Engineer: The target is the general stress protein FMN-binding split barrel domain-containing protein from the Chryseobacterium group.

Target sequence: MKKASLKTIAERMKNLDFCMMVTQDGKQVSHSRPMSNNGKVEYDGDSWFFSYEDSHKVDQIMNNHHVNLIYQTDDLLFIECIGAGEIIQDKDTLKEKWVEDLDQWFPQGIETPGICLIKVRASKVRFWHKEEEGEYTSKS

Starting minibinder: SEKERIIKLIRRVIFYLGAFELEEGTAREVRSLIRRFENTSDIRELDRIKRALEKILFELSLKS

Here is the predicted structure of the unmutated complex.
């Protein structure tokens, strides 16, 4: 696998609106669901998702922090993020990550009962795009 | 065009909604929105449909 910089990964991540988030249950069975991704923010190795605290994915992440994110586009770009998930309930962080478009759906904003963030910190990100491929590995 | 962009986004959201086992009420709402989508060419109606479908998808992702 050819080595890729974080900058190359960030360029590949640009304008991706959705991914599949993969989590594991207590029997190590994988579960996945679509998640909204903010493709307008430059990728820096961390991915941020809103969730409810009592969701299956939050329960699974609290018991097994390993998380995969899978991206795919119409022009045959595939991205796999291998990372660790962390549940963030801190109101300052929720406010920082809140986007105004959500206000019409959630009139209570960051005070919405049970709202939290899932932070996925990548240890490795791989991409395949036609005949090109690359792999970024975090040093930490 | 802007209309073509909205139509493509609606189709994509509908596709992702297929990843969920929808409760009866939600499934009915999605079917109604799809029917409206199939019966309009008005950009303002398309935008309303898009926002409604996006809301459903976002809420499902939060709960899952």

Analyst: Every structure and binding effect discussed here is computed rather than measured.

Engineer: What does the binder edit p.Arg51Lys do?

Analyst: It is predicted to be harmless, but no gain, so the starting design stays. Arg51, in helix 3, only grazes the target's Gln104 and Trp105, and lysine makes no lasting contact. There seems little to lose.

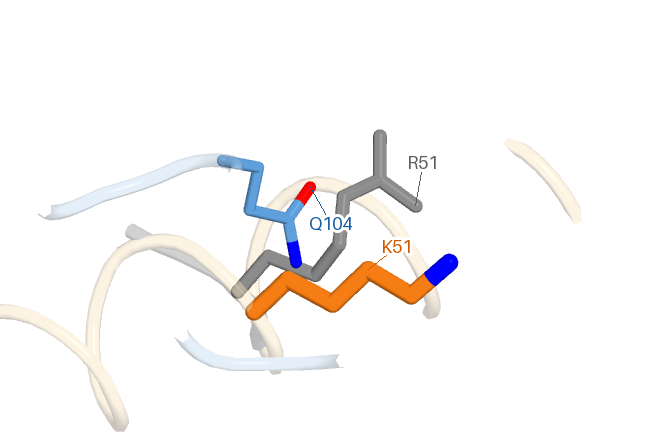
The p.Arg51Lys edit, with the old side chain gray, the new one orange and target Gln104 blue. Dashes in these pictures mark polar contacts in a single prediction; the text counts only contacts that most of the models share.

Engineer: And p.Ser61Lys, further along that helix?

Analyst: Predicted affinity decreases. Ser61 rests against target Met35, and its backbone hydrogen-bonds to target Lys57. The lysine design cannot be placed reliably, perhaps because a long, charged side chain fits poorly here.

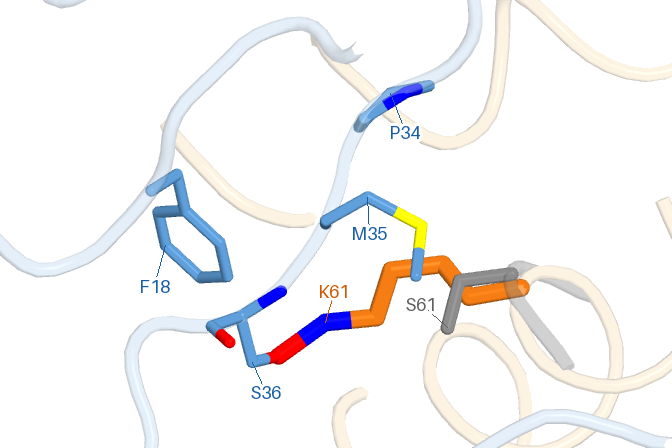
The p.Ser61Lys edit beside target Phe18, Pro34, Met35 and Ser36.

Engineer: What about p.Ser64Trp, at the binder's tail?

Analyst: That is computed to be unfavorable. Ser64 touches target Arg33 and forms backbone-to-backbone hydrogen bonds with target His56 and Lys57. With tryptophan, the binding arrangement is uncertain.

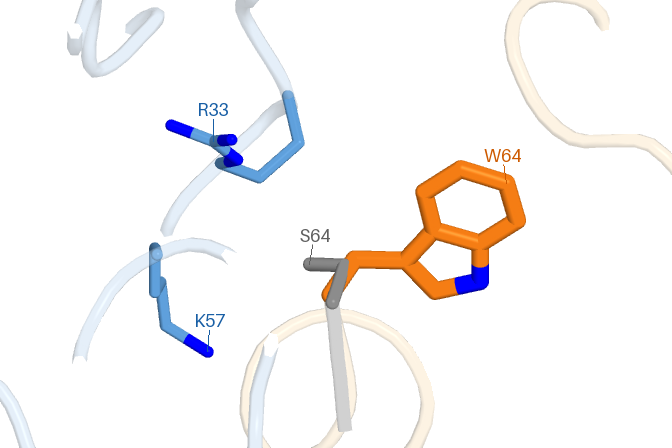
The p.Ser64Trp edit with target Arg33 and Lys57.

Engineer: And p.Ser64Gln?

Analyst: Predicted affinity decreases here too, again without a dependable structure. Both an aromatic and a polar replacement do worse, suggesting that a small residue suits the tail's close backbone approach.

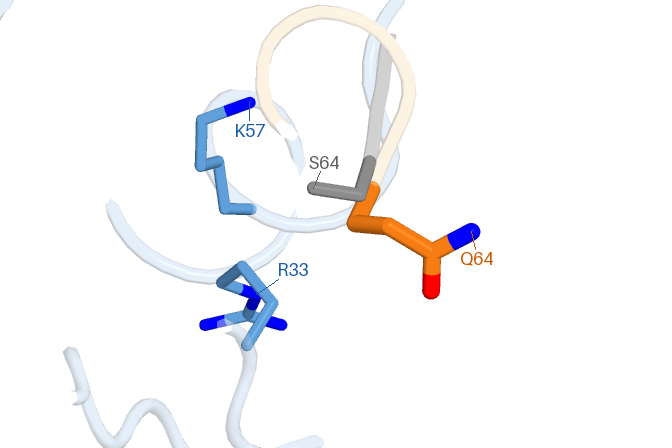
The p.Ser64Gln edit with target Arg33 and Lys57.

Engineer: How does p.Leu57His, in helix 3, fare?

Analyst: Predicted affinity increases greatly, making this the best design so far. Leucine touches only target Phe18. Histidine keeps that contact, reaches target Pro34 and Met35, and hydrogen-bonds to Ser36. A flat ring with polar nitrogens probably suits this partly greasy, partly polar patch.

Elsewhere, binder Arg12 gains a salt bridge to target Asp74, while binder Tyr16 and Leu62 reach target Cys19 and Ile115, respectively. Binder Phe20 leaves target Arg33, and binder Ser64 loses its backbone bond to target His56.

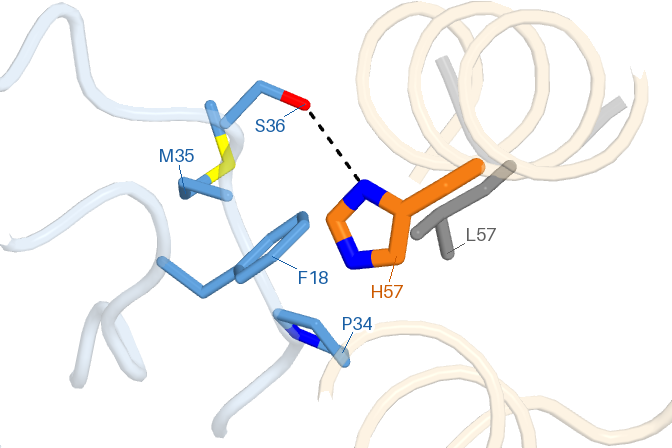
The p.Leu57His edit among target Phe18, Pro34, Met35 and Ser36.

Engineer: With His57 carried forward, what does p.Phe58Thr do next door?

Analyst: It is predicted to be very harmful. Phe58 nestles among the target's Phe50, Leu102, Trp105 and Phe106. The threonine design has no trustworthy placement; its small, polar side chain probably cannot fill that hydrophobic pocket.

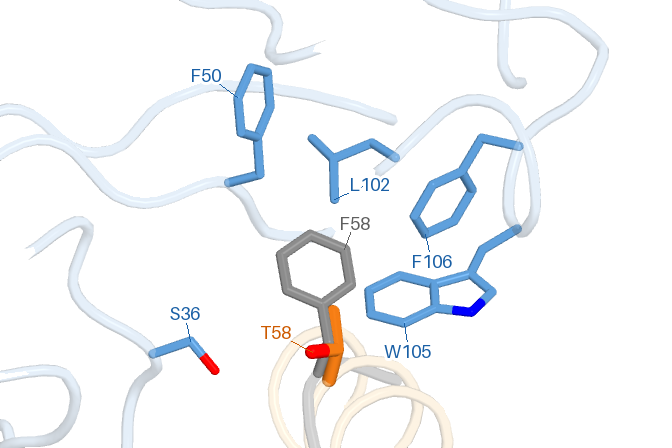
The p.Phe58Thr edit with target Phe50, Leu102, Trp105 and Phe106.

Engineer: And p.Tyr16Trp, in helix 1?

Analyst: Predicted affinity is essentially unchanged, so tyrosine stays. Either ring covers target Phe18, Cys19, Met20 and Pro34, which may explain the tie. Binder Arg12 switches its salt bridge from target Asp74 to Asp17.

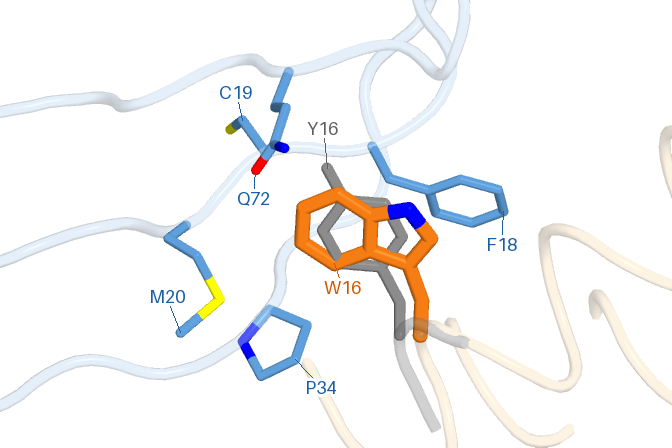
The p.Tyr16Trp edit against target Phe18, Cys19, Met20 and Pro34.

Engineer: What happens with p.Leu62Lys, near the end of helix 3?

Analyst: It is computed to be strongly unfavorable. Leu62 lies against target Phe50, Ser51, Tyr52, Phe106 and Ile115, with its backbone hydrogen-bonded to target Tyr52 and Lys57. No reliable complex emerges for lysine, plausibly because burying a charge among mostly nonpolar groups is costly.

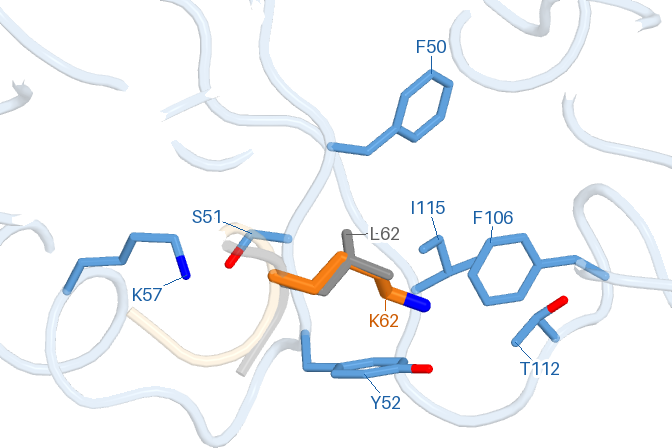
The p.Leu62Lys variant laid onto the earlier design's pose, near target Phe50, Tyr52, Phe106 and Ile115.

Engineer: What about p.Arg51Phe?

Analyst: It is computed to be neutral and is not kept. Arginine just brushes target Trp105, whereas phenylalanine settles against both Gln104 and Trp105. Binder Glu54 also meets that tryptophan. The added contact brings no evident benefit.

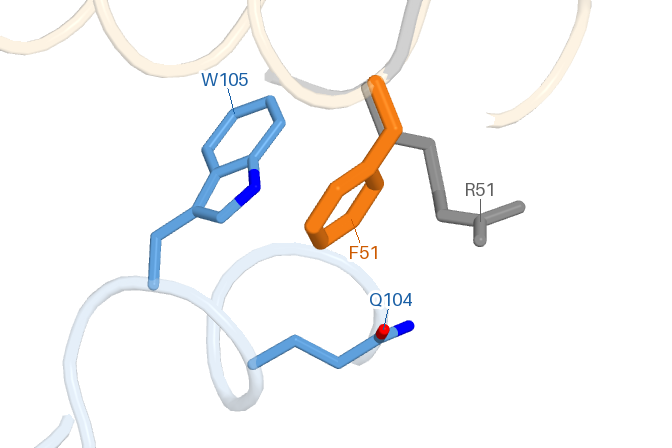
The p.Arg51Phe edit beside target Gln104 and Trp105.

Engineer: And p.Ser61Ala?

Analyst: Predicted affinity decreases sharply. Alanine retains serine's contact with target Met35 and the backbone bond to target Lys57. Binder Leu9 gains target Asp17, while binder Tyr16 and Leu62 lose target Cys19 and Ile115, respectively. These small shifts do not readily explain so large a drop.

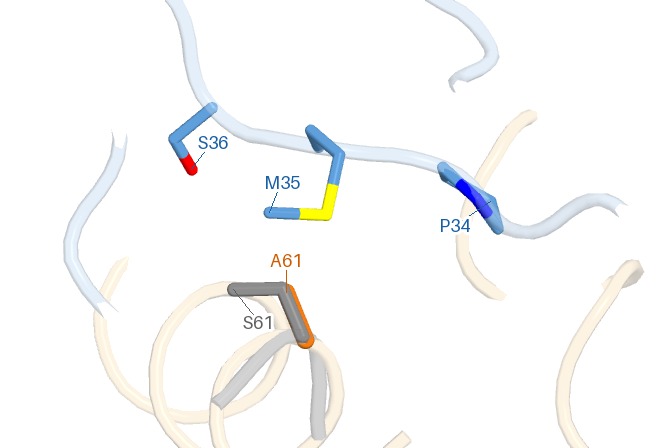
The p.Ser61Ala edit with target Pro34, Met35 and Ser36.

Engineer: How does p.Ala19Gly, in helix 1, turn out?

Analyst: It is predicted to be helpful and gives the best design so far. Alanine leans on target Pro34, which glycine hardly reaches, and binder Phe58 gains contact with target Ser36. Removing the methyl group may let the binder settle differently, although glycine usually costs some helix stability.

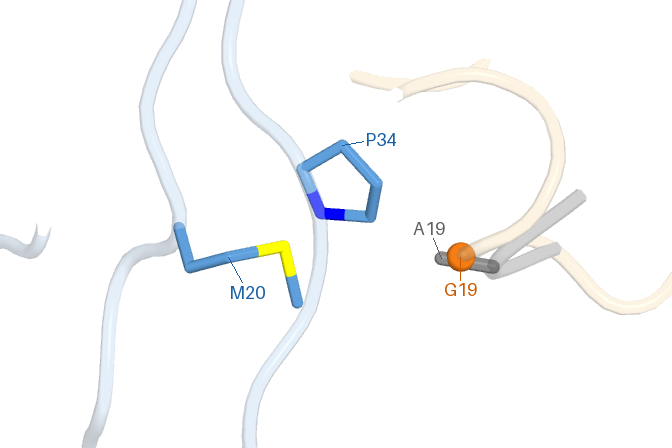
The p.Ala19Gly edit near target Met20 and Pro34.

Engineer: With Gly19 in place, what does p.Tyr16Trp do?

Analyst: Now it is predicted to be very harmful. In this background, tyrosine hydrogen-bonds to the backbone of target Gln72 besides covering Phe18, Cys19, Met20 and Pro34. The tryptophan design's position is unresolved. Since the same edit is neutral alongside binder Ala19, the adjusted fit may depend more on tyrosine's hydroxyl or leave less room for a larger ring.

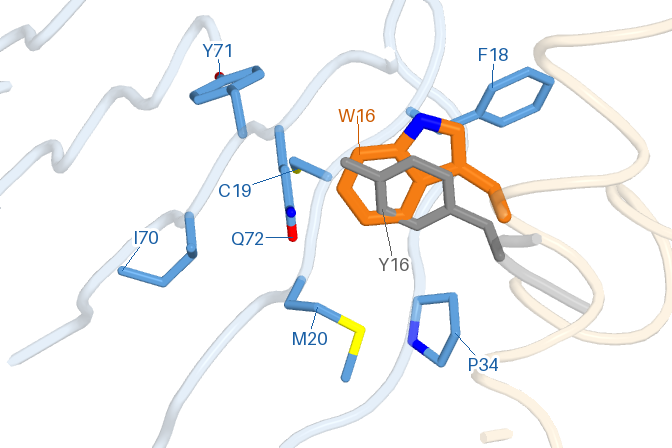
The p.Tyr16Trp edit with target Phe18, Met20, Pro34 and Gln72.

Engineer: And p.Arg12Asn, in the same helix?

Analyst: Predicted affinity decreases. Arginine contacts target Phe18 and Thr73 and forms the salt bridge with Asp74. Asparagine keeps only Phe18, presumably lacking the reach and charge for the rest.

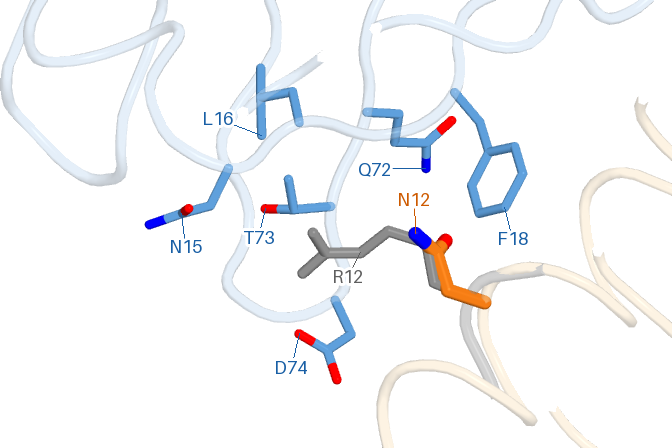
The p.Arg12Asn edit near target Phe18, Thr73 and Asp74.

Engineer: What comes of p.Leu62Ser?

Analyst: It is computed to be highly unfavorable, with no well-defined complex. Serine probably cannot replace leucine's bulk against target Phe50, Tyr52, Phe106 and Ile115. Together with the lysine result, this suggests the site needs a hydrophobic side chain as well as backbone bonds.

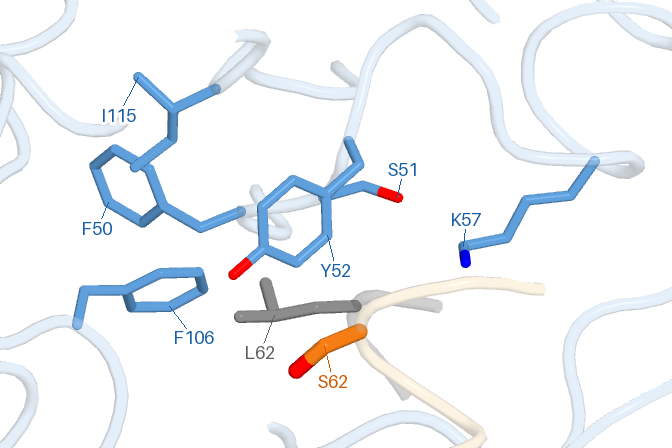
The p.Leu62Ser edit among target Phe50, Tyr52, Phe106 and Ile115.

Engineer: How about p.Phe58Gln?

Analyst: Predicted affinity decreases steeply. Phenylalanine now touches target Ser36 as well as Phe50, Leu102, Trp105 and Phe106, while glutamine's contacts cannot be assigned with confidence. It is longer than threonine, but its amide is probably a poor match for those nonpolar walls.

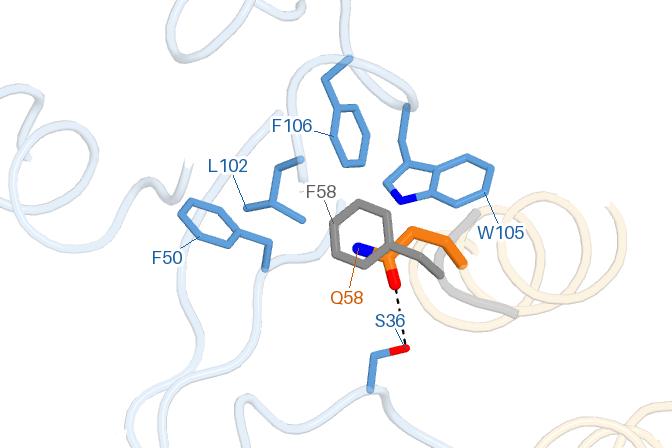
The p.Phe58Gln edit with target Ser36, Phe50, Leu102, Trp105 and Phe106.

Engineer: And p.Phe58Arg?

Analyst: That is also predicted to be very harmful, and the binding mode is uncertain. Arginine can stack on aromatic rings, but here it would likely have to bury its charge in the space phenylalanine fills.

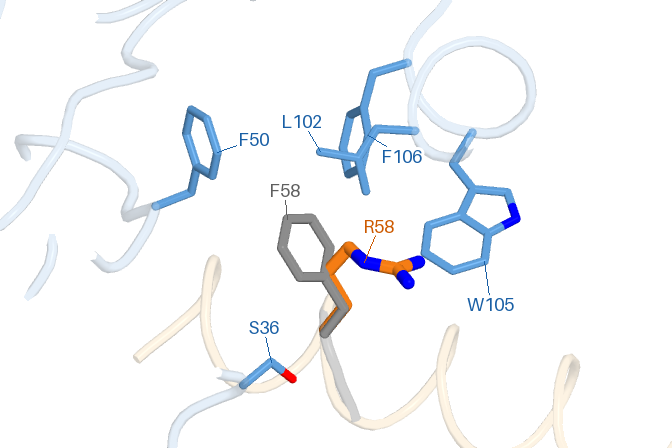
The p.Phe58Arg variant laid onto the earlier design's pose, near target Phe50, Leu102, Trp105 and Phe106.

Engineer: What does p.Ser61Met do?

Analyst: It is computed to be strongly unfavorable. Serine's fit beside target Met35 and Lys57 gives way to no dependable arrangement. Crowding could explain methionine and lysine, but not alanine, so both serine's size and its hydroxyl may matter.

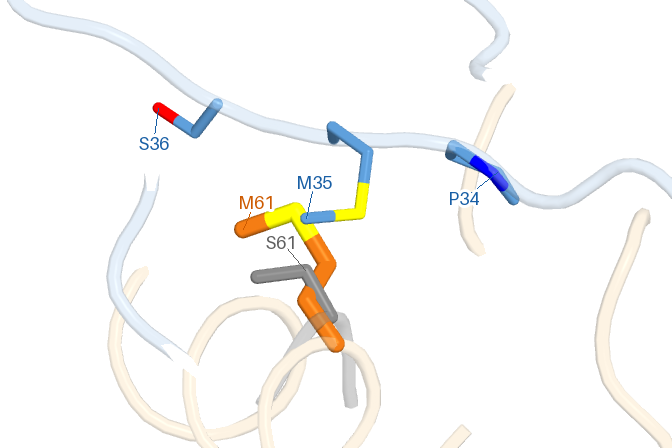
The p.Ser61Met edit beside target Pro34, Met35 and Ser36.

Engineer: What about p.Phe58Ile?

Analyst: Predicted affinity decreases greatly. Isoleucine retains target Trp105 and Phe106 but misses Ser36, Phe50 and Leu102. Binder Arg12 also loses target Thr73. Binder Ser61 gains a hydrogen bond to the backbone of target Pro34, and binder Glu54 no longer sits near the like-charged target Asp17, but these do not compensate. Hydrophobicity alone seems insufficient without the ring's reach and shape.

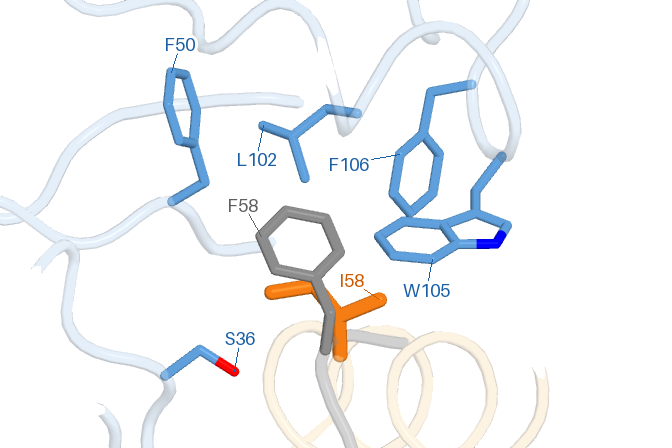
The p.Phe58Ile edit among target Ser36, Phe50, Leu102, Trp105 and Phe106.

Engineer: And p.Glu54Tyr, in helix 3?

Analyst: Predicted affinity increases, and this becomes the best design so far. Glutamate puts a negative charge near target Asp17. Tyrosine instead hydrogen-bonds to Asp17 and lies against both it and target Phe18. Relief of repulsion and the new contacts may each contribute.

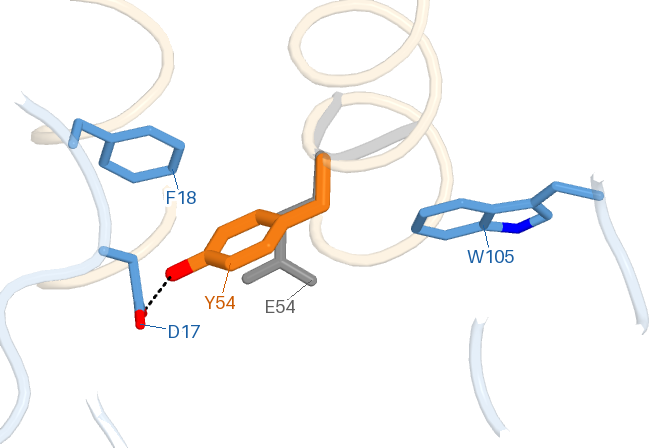
The p.Glu54Tyr edit with target Asp17, Phe18 and Trp105.

Engineer: Which design is best overall?

Analyst: The one carrying p.Ala19Gly/p.Glu54Tyr/p.Leu57His. Its predicted binding is far better than the starting design's, and its interface is modelled with confidence.

Final sequence: SEKERIIKLIRRVIFYLGGFELEEGTAREVRSLIRRFENTSDIRELDRIKRALYKIHFELSLKS

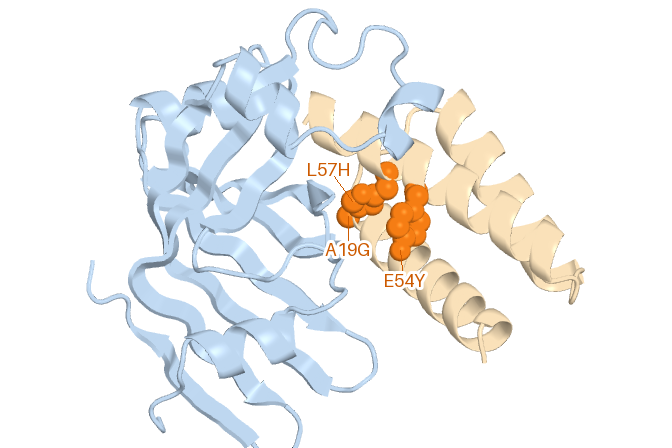
The whole final complex, with the target pale blue, the binder pale orange and the side chains changed by p.Ala19Gly/p.Glu54Tyr/p.Leu57His as orange spheres.

Engineer: So what does this target want from a binder?

Analyst: The predictions favor hydrophobic anchors on helix 3: phenylalanine at 58 for the pocket of target Phe50, Leu102, Trp105 and Phe106, and leucine at 62 beside target Tyr52 and Ile115. Nearby, they favor rings that also hydrogen-bond, with binder His57 engaging target Ser36 and binder Tyr54 engaging target Asp17. Serine is preferred at binder position 61 and, in the starting design, at 64.

On helix 1, they favor Arg12 for its salt bridge to target Asp74, Tyr16 across target Phe18 and Pro34, and glycine over alanine at 19. Binder position 51 appears tolerant, with little to gain.

They argue against polar or charged residues at binder positions 58 and 62, a smaller branched hydrophobe at 58, longer side chains at 61 and 64, and a negative charge facing target Asp17. They also caution against assuming that a tolerated edit stays tolerated: tryptophan at binder position 16 is predicted to be harmless with Ala19 but very harmful with Gly19.